# Tuning a minibinder against an LprI family lysozyme inhibitor

A tyrosine on a loop stands out at one end of this mostly helical site. The target is a lysozyme inhibitor LprI family protein from Neisseriaceae, possibly a single domain of it, and the binder is a 90-residue minibinder. All structures and outcomes here are computed predictions, not assay results.

Target sequence: MKKALLVAAILLAGGSVYAETNIDYQSQYDQCVDRITAPYNGAIAACARSVDALVSEDLNNTYENIYNFYANDNNPYSPETARLLKASQVAYLDYRSKMCQFRNRIGAMPMDVICPMEMNIRRLRELQEYKLGQ

Starting binder: MKINPEKHIGVVSKNGKLAFHIEDSNIIIIYDIEKKKATVLYEKDGKFYPIKYEFSKEEKKAIKEVAIKMFKEQGFSKDAMEAFLKLIEN

Modelled complex:
């Protein structure tokens, strides 16, 4: 038997992962859009809003996890670390707002909902590198 | 409001949560399968706000029809589907 048949069997056994944790939000958006047989802006916006609702929650929880660790730590430098993270999140939200206004003016489709989703996905990935415990 | 199940509801799953979006509205329902809890959100300018929203009889019927289809297609358990339908009915 060829080793290729074993690899294919392993991939088929992994086909039950659609309900598991660590779902790639970009992939979820792409799959939602791919299910649209006659795509139009309303259906694409539905996909983007649904994904952004989930990623926004995950982003806020990830930010709070990191912030609360440093805000409550006994290290004398941790209050400044927490302050810097908070300042970065405030700046991110302002940057996201302005960048998405720009993209909405020059972009096609429902960019007003796609842009925030895409930016939140990238920001979540960035913050997840610093997620602590739990 | 009349919901076309084939056009109106995006369903996305992350860590045992489903998001349903109703076309022509800024309303999203997030259902936590493990906690058996639904949260209704209003979207404005990329921000999501928890709201209380009373669904009409027509809206409840449409949500249930779409949810049954999506739970079966996504392969979620029958128990998860029945819990959601019970929440929407009440």
């Amino acid at each position: 038997m060829k080793k290729a048949l074993l690899v294919a069997a392993i991939l088929l056994a992994g086909g039950s992962v659609y309900a598991e944790t660590n779902i790639d939000y970009q992939s979820q958006y792409d799959q939602c859009v791919d299910r649209i047989t006659a795509p139009y802006n309303g259906a694409i916006a539905a996909c983007a809003r649904s994904v952004d609702a989930l990623v926004s929650e995950d982003l806020n929880n990830t930010y709070e996890n990191i912030y609360n660790f440093y805000a409550n730590d006994n290290n004398p430098y941790s209050p400044e670390t927490a302050r810097l993270l908070k300042a970065s999140q405030v700046a991110y939200l302002d940057y996201r707002s302005k960048m998405c206004q720009f993209r909405n003016r020059i972009g096609a489709m429902p960019m007003d909902v796609i842009c925030p989703m895409e930016m939140n996905i990238r920001r979540l990935r960035e913050l997840q590198e610093y997620k602590l415990g739990q | 409001m009349k919901i076309n199940p084939e056009k109106h509801i995006g369903v996305v799953s992350k860590n045992g949560k489903l998001a349903f979006h109703i076309e022509d509205s800024n309303i999203i329902i997030i259902y936590d399968i493990e906690k058996k809890k639904a949260t209704v959100l209003y979207e404005k300018d990329g921000k999501f706000y928890p709201i209380k929203y009373e669904f009409s009889k027509e809206e409840k019927k449409a949500i249930k029809e779409v949810a049954i289809k999506m739970f079966k297609e996504q392969g979620f358990s029958k128990d998860a589907m029945e819990a959601f339908l019970k929440l929407i009915e009440n």

In the starting model, the binder's strands lay across the target's helical stretch from Ala46 to Glu57. Binder Lys17 and Glu43 formed salt bridges with target Glu57 and Arg49, respectively, and binder Glu23 hydrogen-bonded to the target's loop tyrosine, Tyr40. Each round mutated the parent, meaning the best design up to that point.

## Round 1: K7Q, A19F, E23K, Q74I

The binder with K7Q, A19F, E23K and Q74I was predicted to underperform the parent by a wide margin, and was dropped. It had no reliable pose, so only the old contacts offered clues. Binder Ala19 had rested against target Ser50 and Leu54, where phenylalanine may not have fitted, and E23K reversed the charge of the partner of target Tyr40. Binder Lys7 and Gln74 had made little or no contact. No single mutation could be blamed.

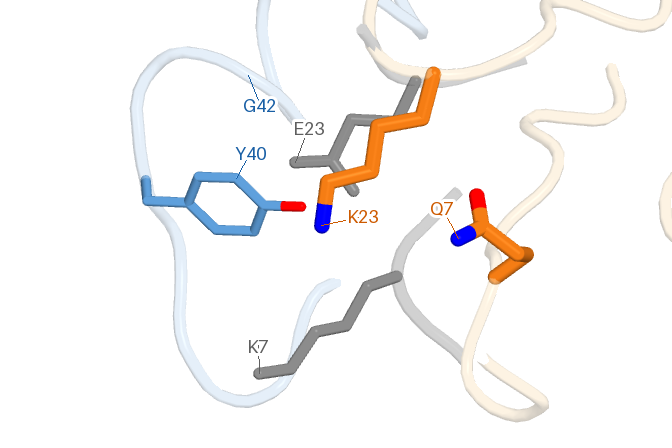
K7Q and E23K, overlaid on the parent's pose near target Tyr40 and Gly42, with old side chains gray, new ones orange and target residues blue. Each close-up shows one of several predicted models, with close polar atoms joined by dashes; the description keeps to bonds found in a majority of the models.

## Round 2: A19V

Due to A19V, the predicted interaction was undermined, and the parent stayed. Again the binder could not be placed with confidence. Valine adds two methyl groups right beside the backbone, which suggests that alanine had little spare room against target Ser50 and Leu54.

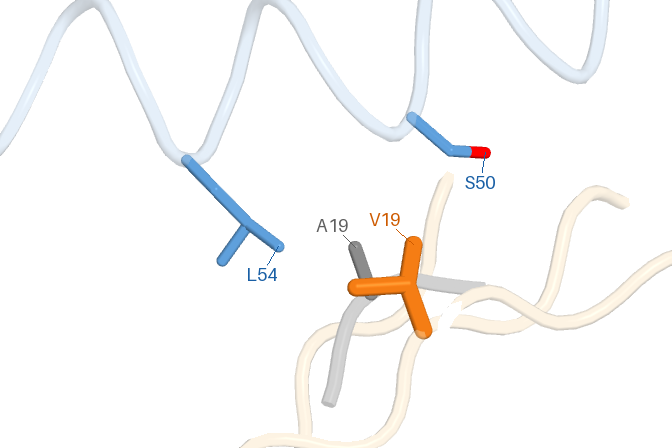
A19V beside target Ser50 and Leu54.

## Round 3: H8L, S13W

Against the target, the H8L/S13W variant performed worse than the parent in the prediction and was discarded. Binder His8 had only grazed target Ala46, as binder Ser13 had target Ile23. Tryptophan's bulk could have disturbed the fit, but with no dependable pose, the cause remained open.

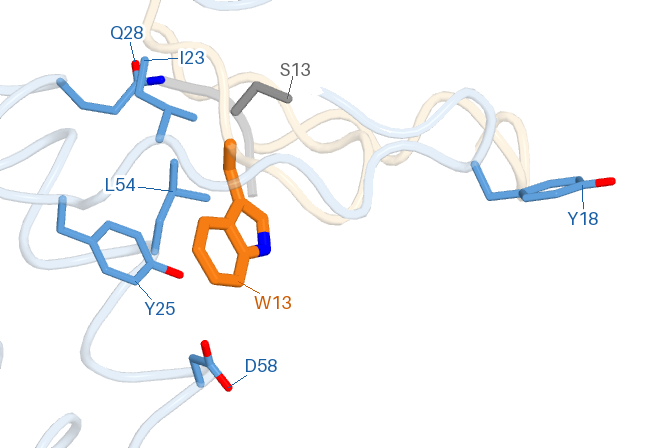
S13W with target Ile23, Tyr25, Gln28 and Leu54.

## Round 4: K47M, Q74E

If tested, the K47M/Q74E variant would be expected to come out ahead of the parent, so both mutations were kept. Binder position 47 brushed target Arg96 before and after, while the new Glu74 came just within reach of target Arg35. Both changes made the binder less positive near an arginine, which may have helped, though such faint contacts explain little. The pose also shifted, and binder Asn15 settled against target Ile23.

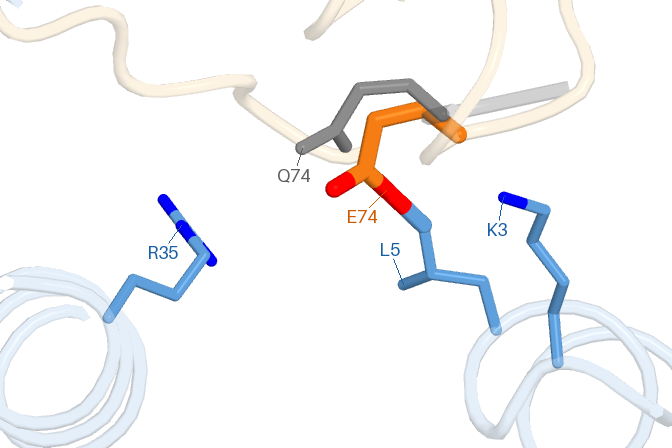
Q74E with target Lys3, Leu5 and Arg35.

## Round 5: S13F, H21A, I28V, F48Y

The binder with S13F, H21A, I28V and F48Y was predicted to outbind the parent, and replaced it. Binder His21 had hydrogen-bonded to target Arg49. In the shifted pose, Ala21 stayed against target Ala46 and made a backbone hydrogen bond to target Ser50. Binder Tyr48 kept the phenylalanine's packing and added hydrogen bonds to target Asp52 and the Ala53 backbone. Binder Val28 still met target Arg49 and Ala53, and position 13 remained marginal.

New hydrogen bonds also joined the binder's Val11 backbone to target Arg35, and binder Lys14 to the backbone of target Ile23. Smaller side chains may have let the strands sit closer, but the credit belonged to the whole set.

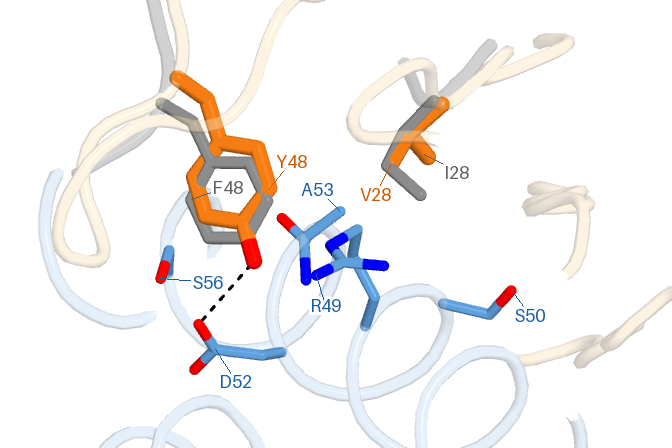
F48Y and I28V with target Arg49, Ser50, Asp52, Ala53 and Ser56.

## Round 6: K14A

Due to K14A, the modelled interaction was reinforced, and the mutation was carried forward. Alanine gave up the lysine's hydrogen bond to target Ile23 but still touched target Tyr25. Binder Asn15 regained target Ile23, binder Lys17 replaced Val12 against target Leu54, and binder Glu74 no longer sat near the like charge of target Glu20. Removing a long, flexible side chain perhaps let its neighbours settle better, even though binder Tyr48 also lost its bond to target Ala53.

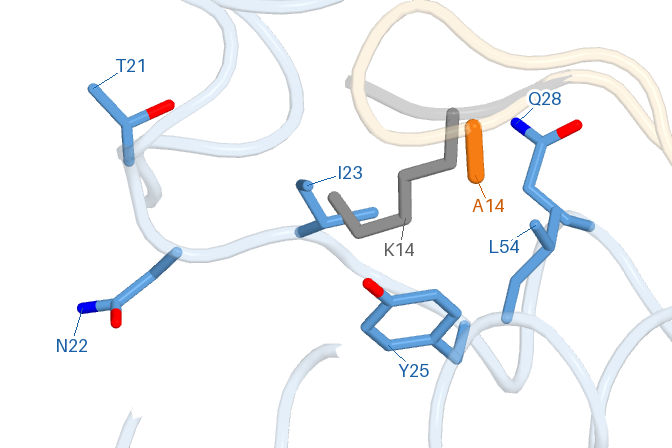
K14A with target Ile23, Tyr25, Gln28 and Leu54.

## Round 7: H8L, F20S

Against the target, the H8L/F20S variant was computed to perform worse than the parent, which stayed. Binder Leu8 lost the histidine's contact with target Ala43, while position 20 only skimmed target Ser50 either way. Binder Ile9 gained packing and Glu74 a salt bridge, but Ala21 lost its packing against target Arg49 and Ser50. The phenylalanine may have supported the binder's own fold, although this pair could not establish that.

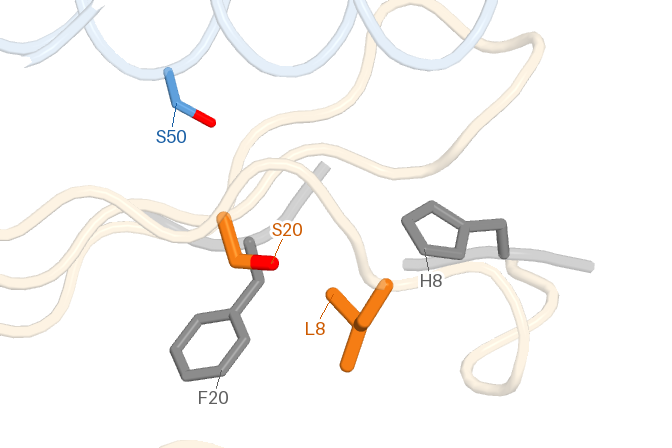
H8L and F20S near target Ser50, with the parent overlaid on the new pose.

## Round 8: H8F, E34L, E43R, Y48Q

In a test, the H8F/E34L/E43R/Y48Q variant would be expected to fall behind the parent, and it was not kept. The pose shifted, and binder Phe8 spread from target Ala43 across Cys32, Ile36, Ala46 and Cys47. E43R traded a salt bridge with target Arg49 for one with Asp52. Binder Gln48 held only target Ala53, losing Asp52 and Ser56, and binder position 34 stayed off the interface. Losing the tyrosine ring or the original charge pair may have outweighed the new hydrophobic contact.

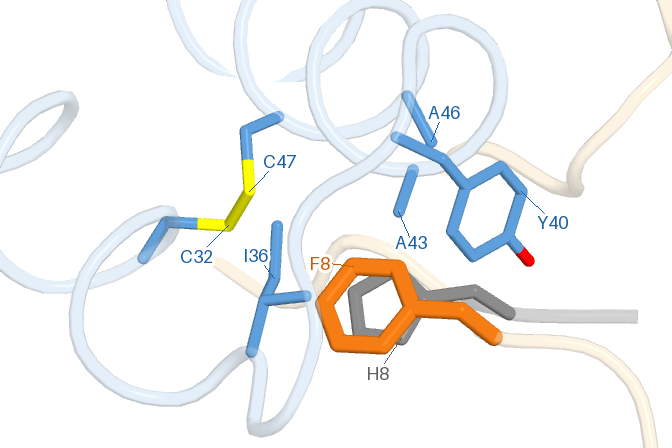
H8F with target Cys32, Ile36, Tyr40, Ala43, Ala46 and Cys47.

## Round 9: Y42V

The binder with Y42V was predicted to match the parent. Neither side chain made lasting contact with the target, which probably explains the indifference. The parent kept its tyrosine.

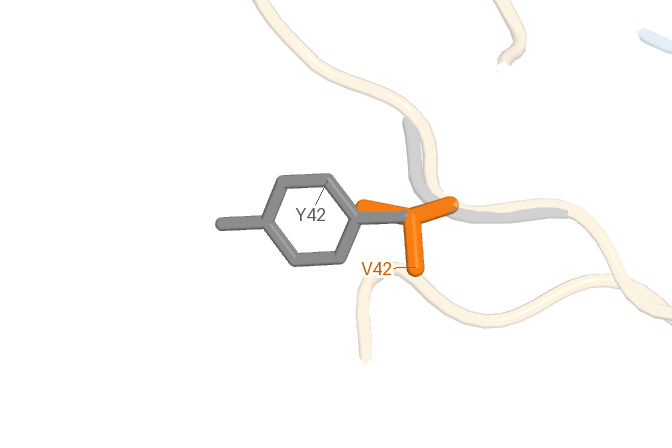
Y42V, with no target residue near enough to draw.

## Round 10: G10V, E23A

Due to G10V and E23A, the predicted interaction was strengthened, giving a new parent. Binder Gly10 had offered a backbone hydrogen bond to target Ser50, whereas valine nestled against target Cys32, Ala46 and Cys47, a nonpolar patch suited to its methyl groups. Binder Ala23 lay against target Ala43, and the neighbouring binder Asp24 took over the hydrogen bond to target Tyr40. Binder His8 also moved onto that ring. Covering the patch while still holding the tyrosine plausibly helped, but neither mutation was tried alone.

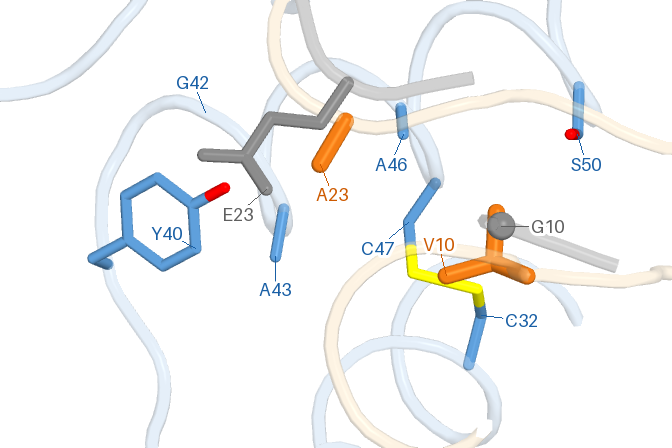
G10V and E23A with target Cys32, Tyr40, Ala43, Ala46, Cys47 and Ser50.

## Round 11: A19R, L41K

Against the target, the A19R/L41K variant performed far worse than the parent in the model and was dropped. Binder Arg19 reached target Gln28 with a hydrogen bond, but the pose moved, and the backbones of binder positions 19 and 21 both lost their bonds to target Ser50. Binder position 41 remained peripheral. The long arginine probably pushed its strand out of place.

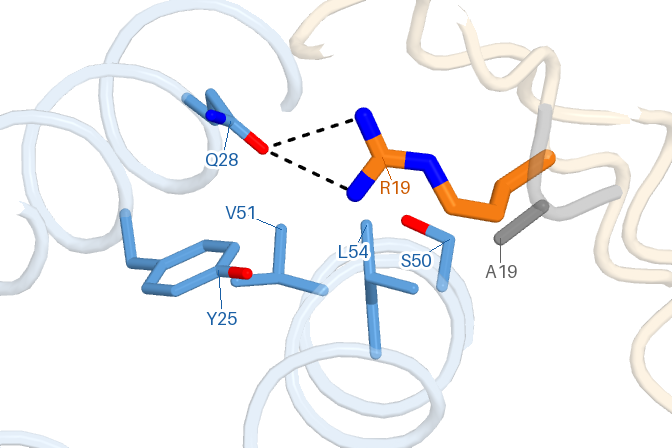
A19R with target Tyr25, Gln28, Ser50, Val51 and Leu54.

## Round 12: N15H, I22V

If tested, the N15H/I22V variant would be expected to trail the parent, so neither mutation was kept. Binder His15 retained target Ile23 and added hydrogen bonds to target Tyr25 and Asp58, while binder position 22 still hardly met target Ala46. Elsewhere, binder His8 left target Tyr40 and binder Lys17 left target Leu54. Those losses may have mattered, but the contacts gave no clear explanation.

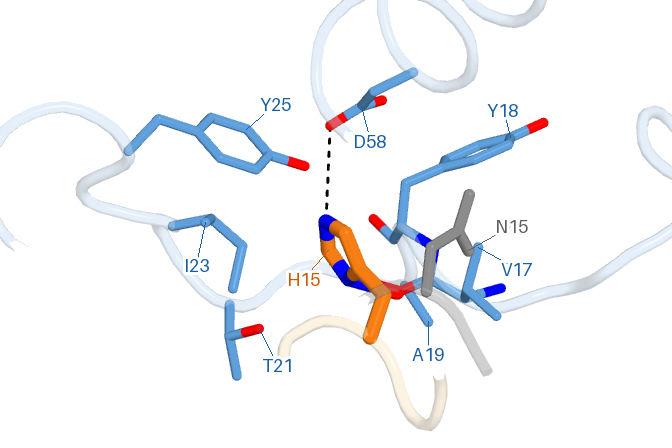
N15H with target Ile23, Tyr25 and Asp58.

## Round 13: Y48F

The binder with Y48F matched the parent in predicted binding, and tyrosine stayed. Phenylalanine lost the hydrogen bond to target Asp52 but lay across target Arg49, Asp52, Ala53 and Ser56, so the ring seemed to matter more than the hydroxyl. Both backbone bonds to target Ser50 also disappeared without evident cost, a warning against explaining other rounds by those bonds alone.

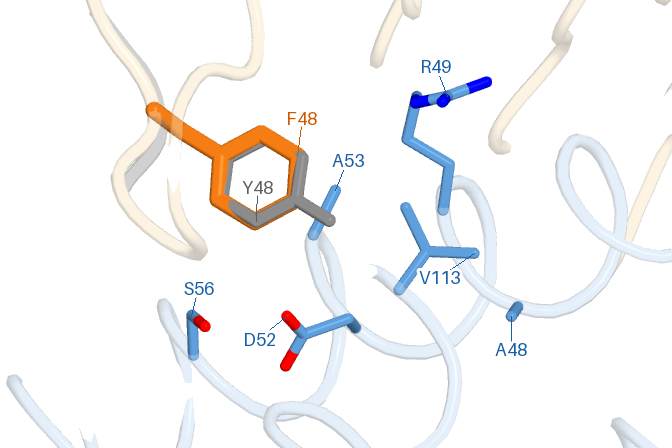
Y48F with target Arg49, Asp52, Ala53 and Ser56.

## Round 14: A19Y, S25A, V28L, Y48A

Due to A19Y, S25A, V28L and Y48A, the computed interaction was severely undermined, and the parent stayed. Binder Tyr19 kept the alanine's contacts and added target Ala53 and a hydrogen bond to target Glu57. Binder positions 25 and 28 kept their partners, but Ala48 lost the tyrosine's hold on target Asp52 and Ala53. The missing ring and the bulk at position 19 were both plausible causes.

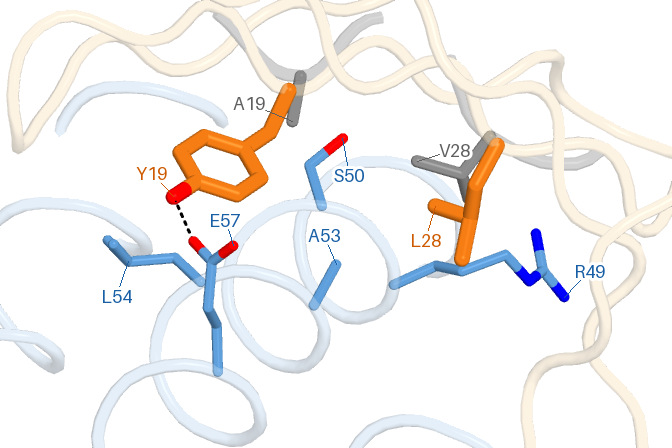
A19Y and V28L with target Arg49, Ser50, Ala53, Leu54 and Glu57.

## Round 15: A19E, E43Q

Against the target, the A19E/E43Q variant was predicted to perform far worse than the parent and was discarded. Binder Glu19 put a charge against nonpolar target Leu54, and both backbone bonds to target Ser50 were lost. Binder Gln43 still touched target Arg49 but could not form the salt bridge. Either mutation, or both, could have been responsible.

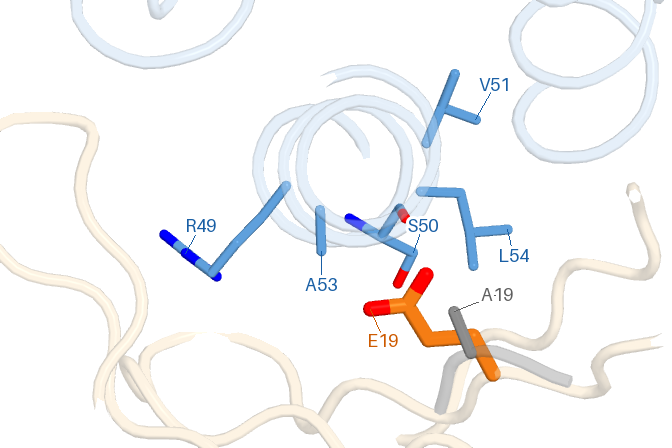
A19E with target Arg49, Ser50, Val51, Ala53 and Leu54.

## Round 16: I30V

If tested, I30V would be expected to come out level with the parent, which was retained. The shorter valine lost target Ala53 but kept target Leu54, apparently enough nonpolar contact for this position.

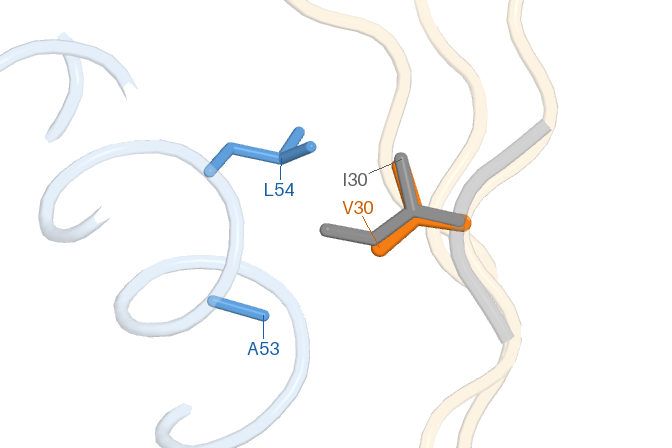
I30V with target Ala53 and Leu54.

## The best design and what the target wants

The best design came from round 10 and was predicted to bind far better than the start. It carried G10V, S13F, K14A, H21A, E23A, I28V, K47M, F48Y and Q74E, and its interface was modelled with confidence.

Final binder: MKINPEKHIVVVFANGKLAFAIADSNIVIIYDIEKKKATVLYEKDGMYYPIKYEFSKEEKKAIKEVAIKMFKEEGFSKDAMEAFLKLIEN

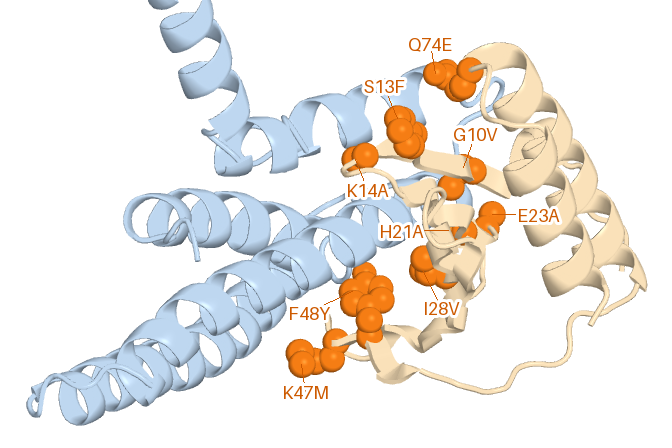
The final complex, with the target pale blue, the binder pale orange and side chains that differ from the start as orange spheres.

The predictions favor small binder side chains facing target Ser50, with alanine at positions 19 and 21. Around them they favor modest nonpolar binder residues: Val10 and Val12 near target Cys32, Ala14 on target Tyr25, Val28 on target Ala53, and isoleucine or valine at 30 on target Leu54. At binder position 48, either tyrosine or phenylalanine suited target Asp52 and Ala53. The favored model also paired binder Lys17, Glu43 and Asp24 with target Glu57, Arg49 and Tyr40, respectively, though none of those binder residues was mutated alone.

Above all, the predictions argue against enlarging binder Ala19. Every variant that did so lost, although only valine was isolated. More tentatively, they disfavor removing the binder's ring at 48 or replacing its His8 or Glu43, changes seen only in losing combinations. Extra hydrogen bonds or packing did not by themselves signal better predicted binding.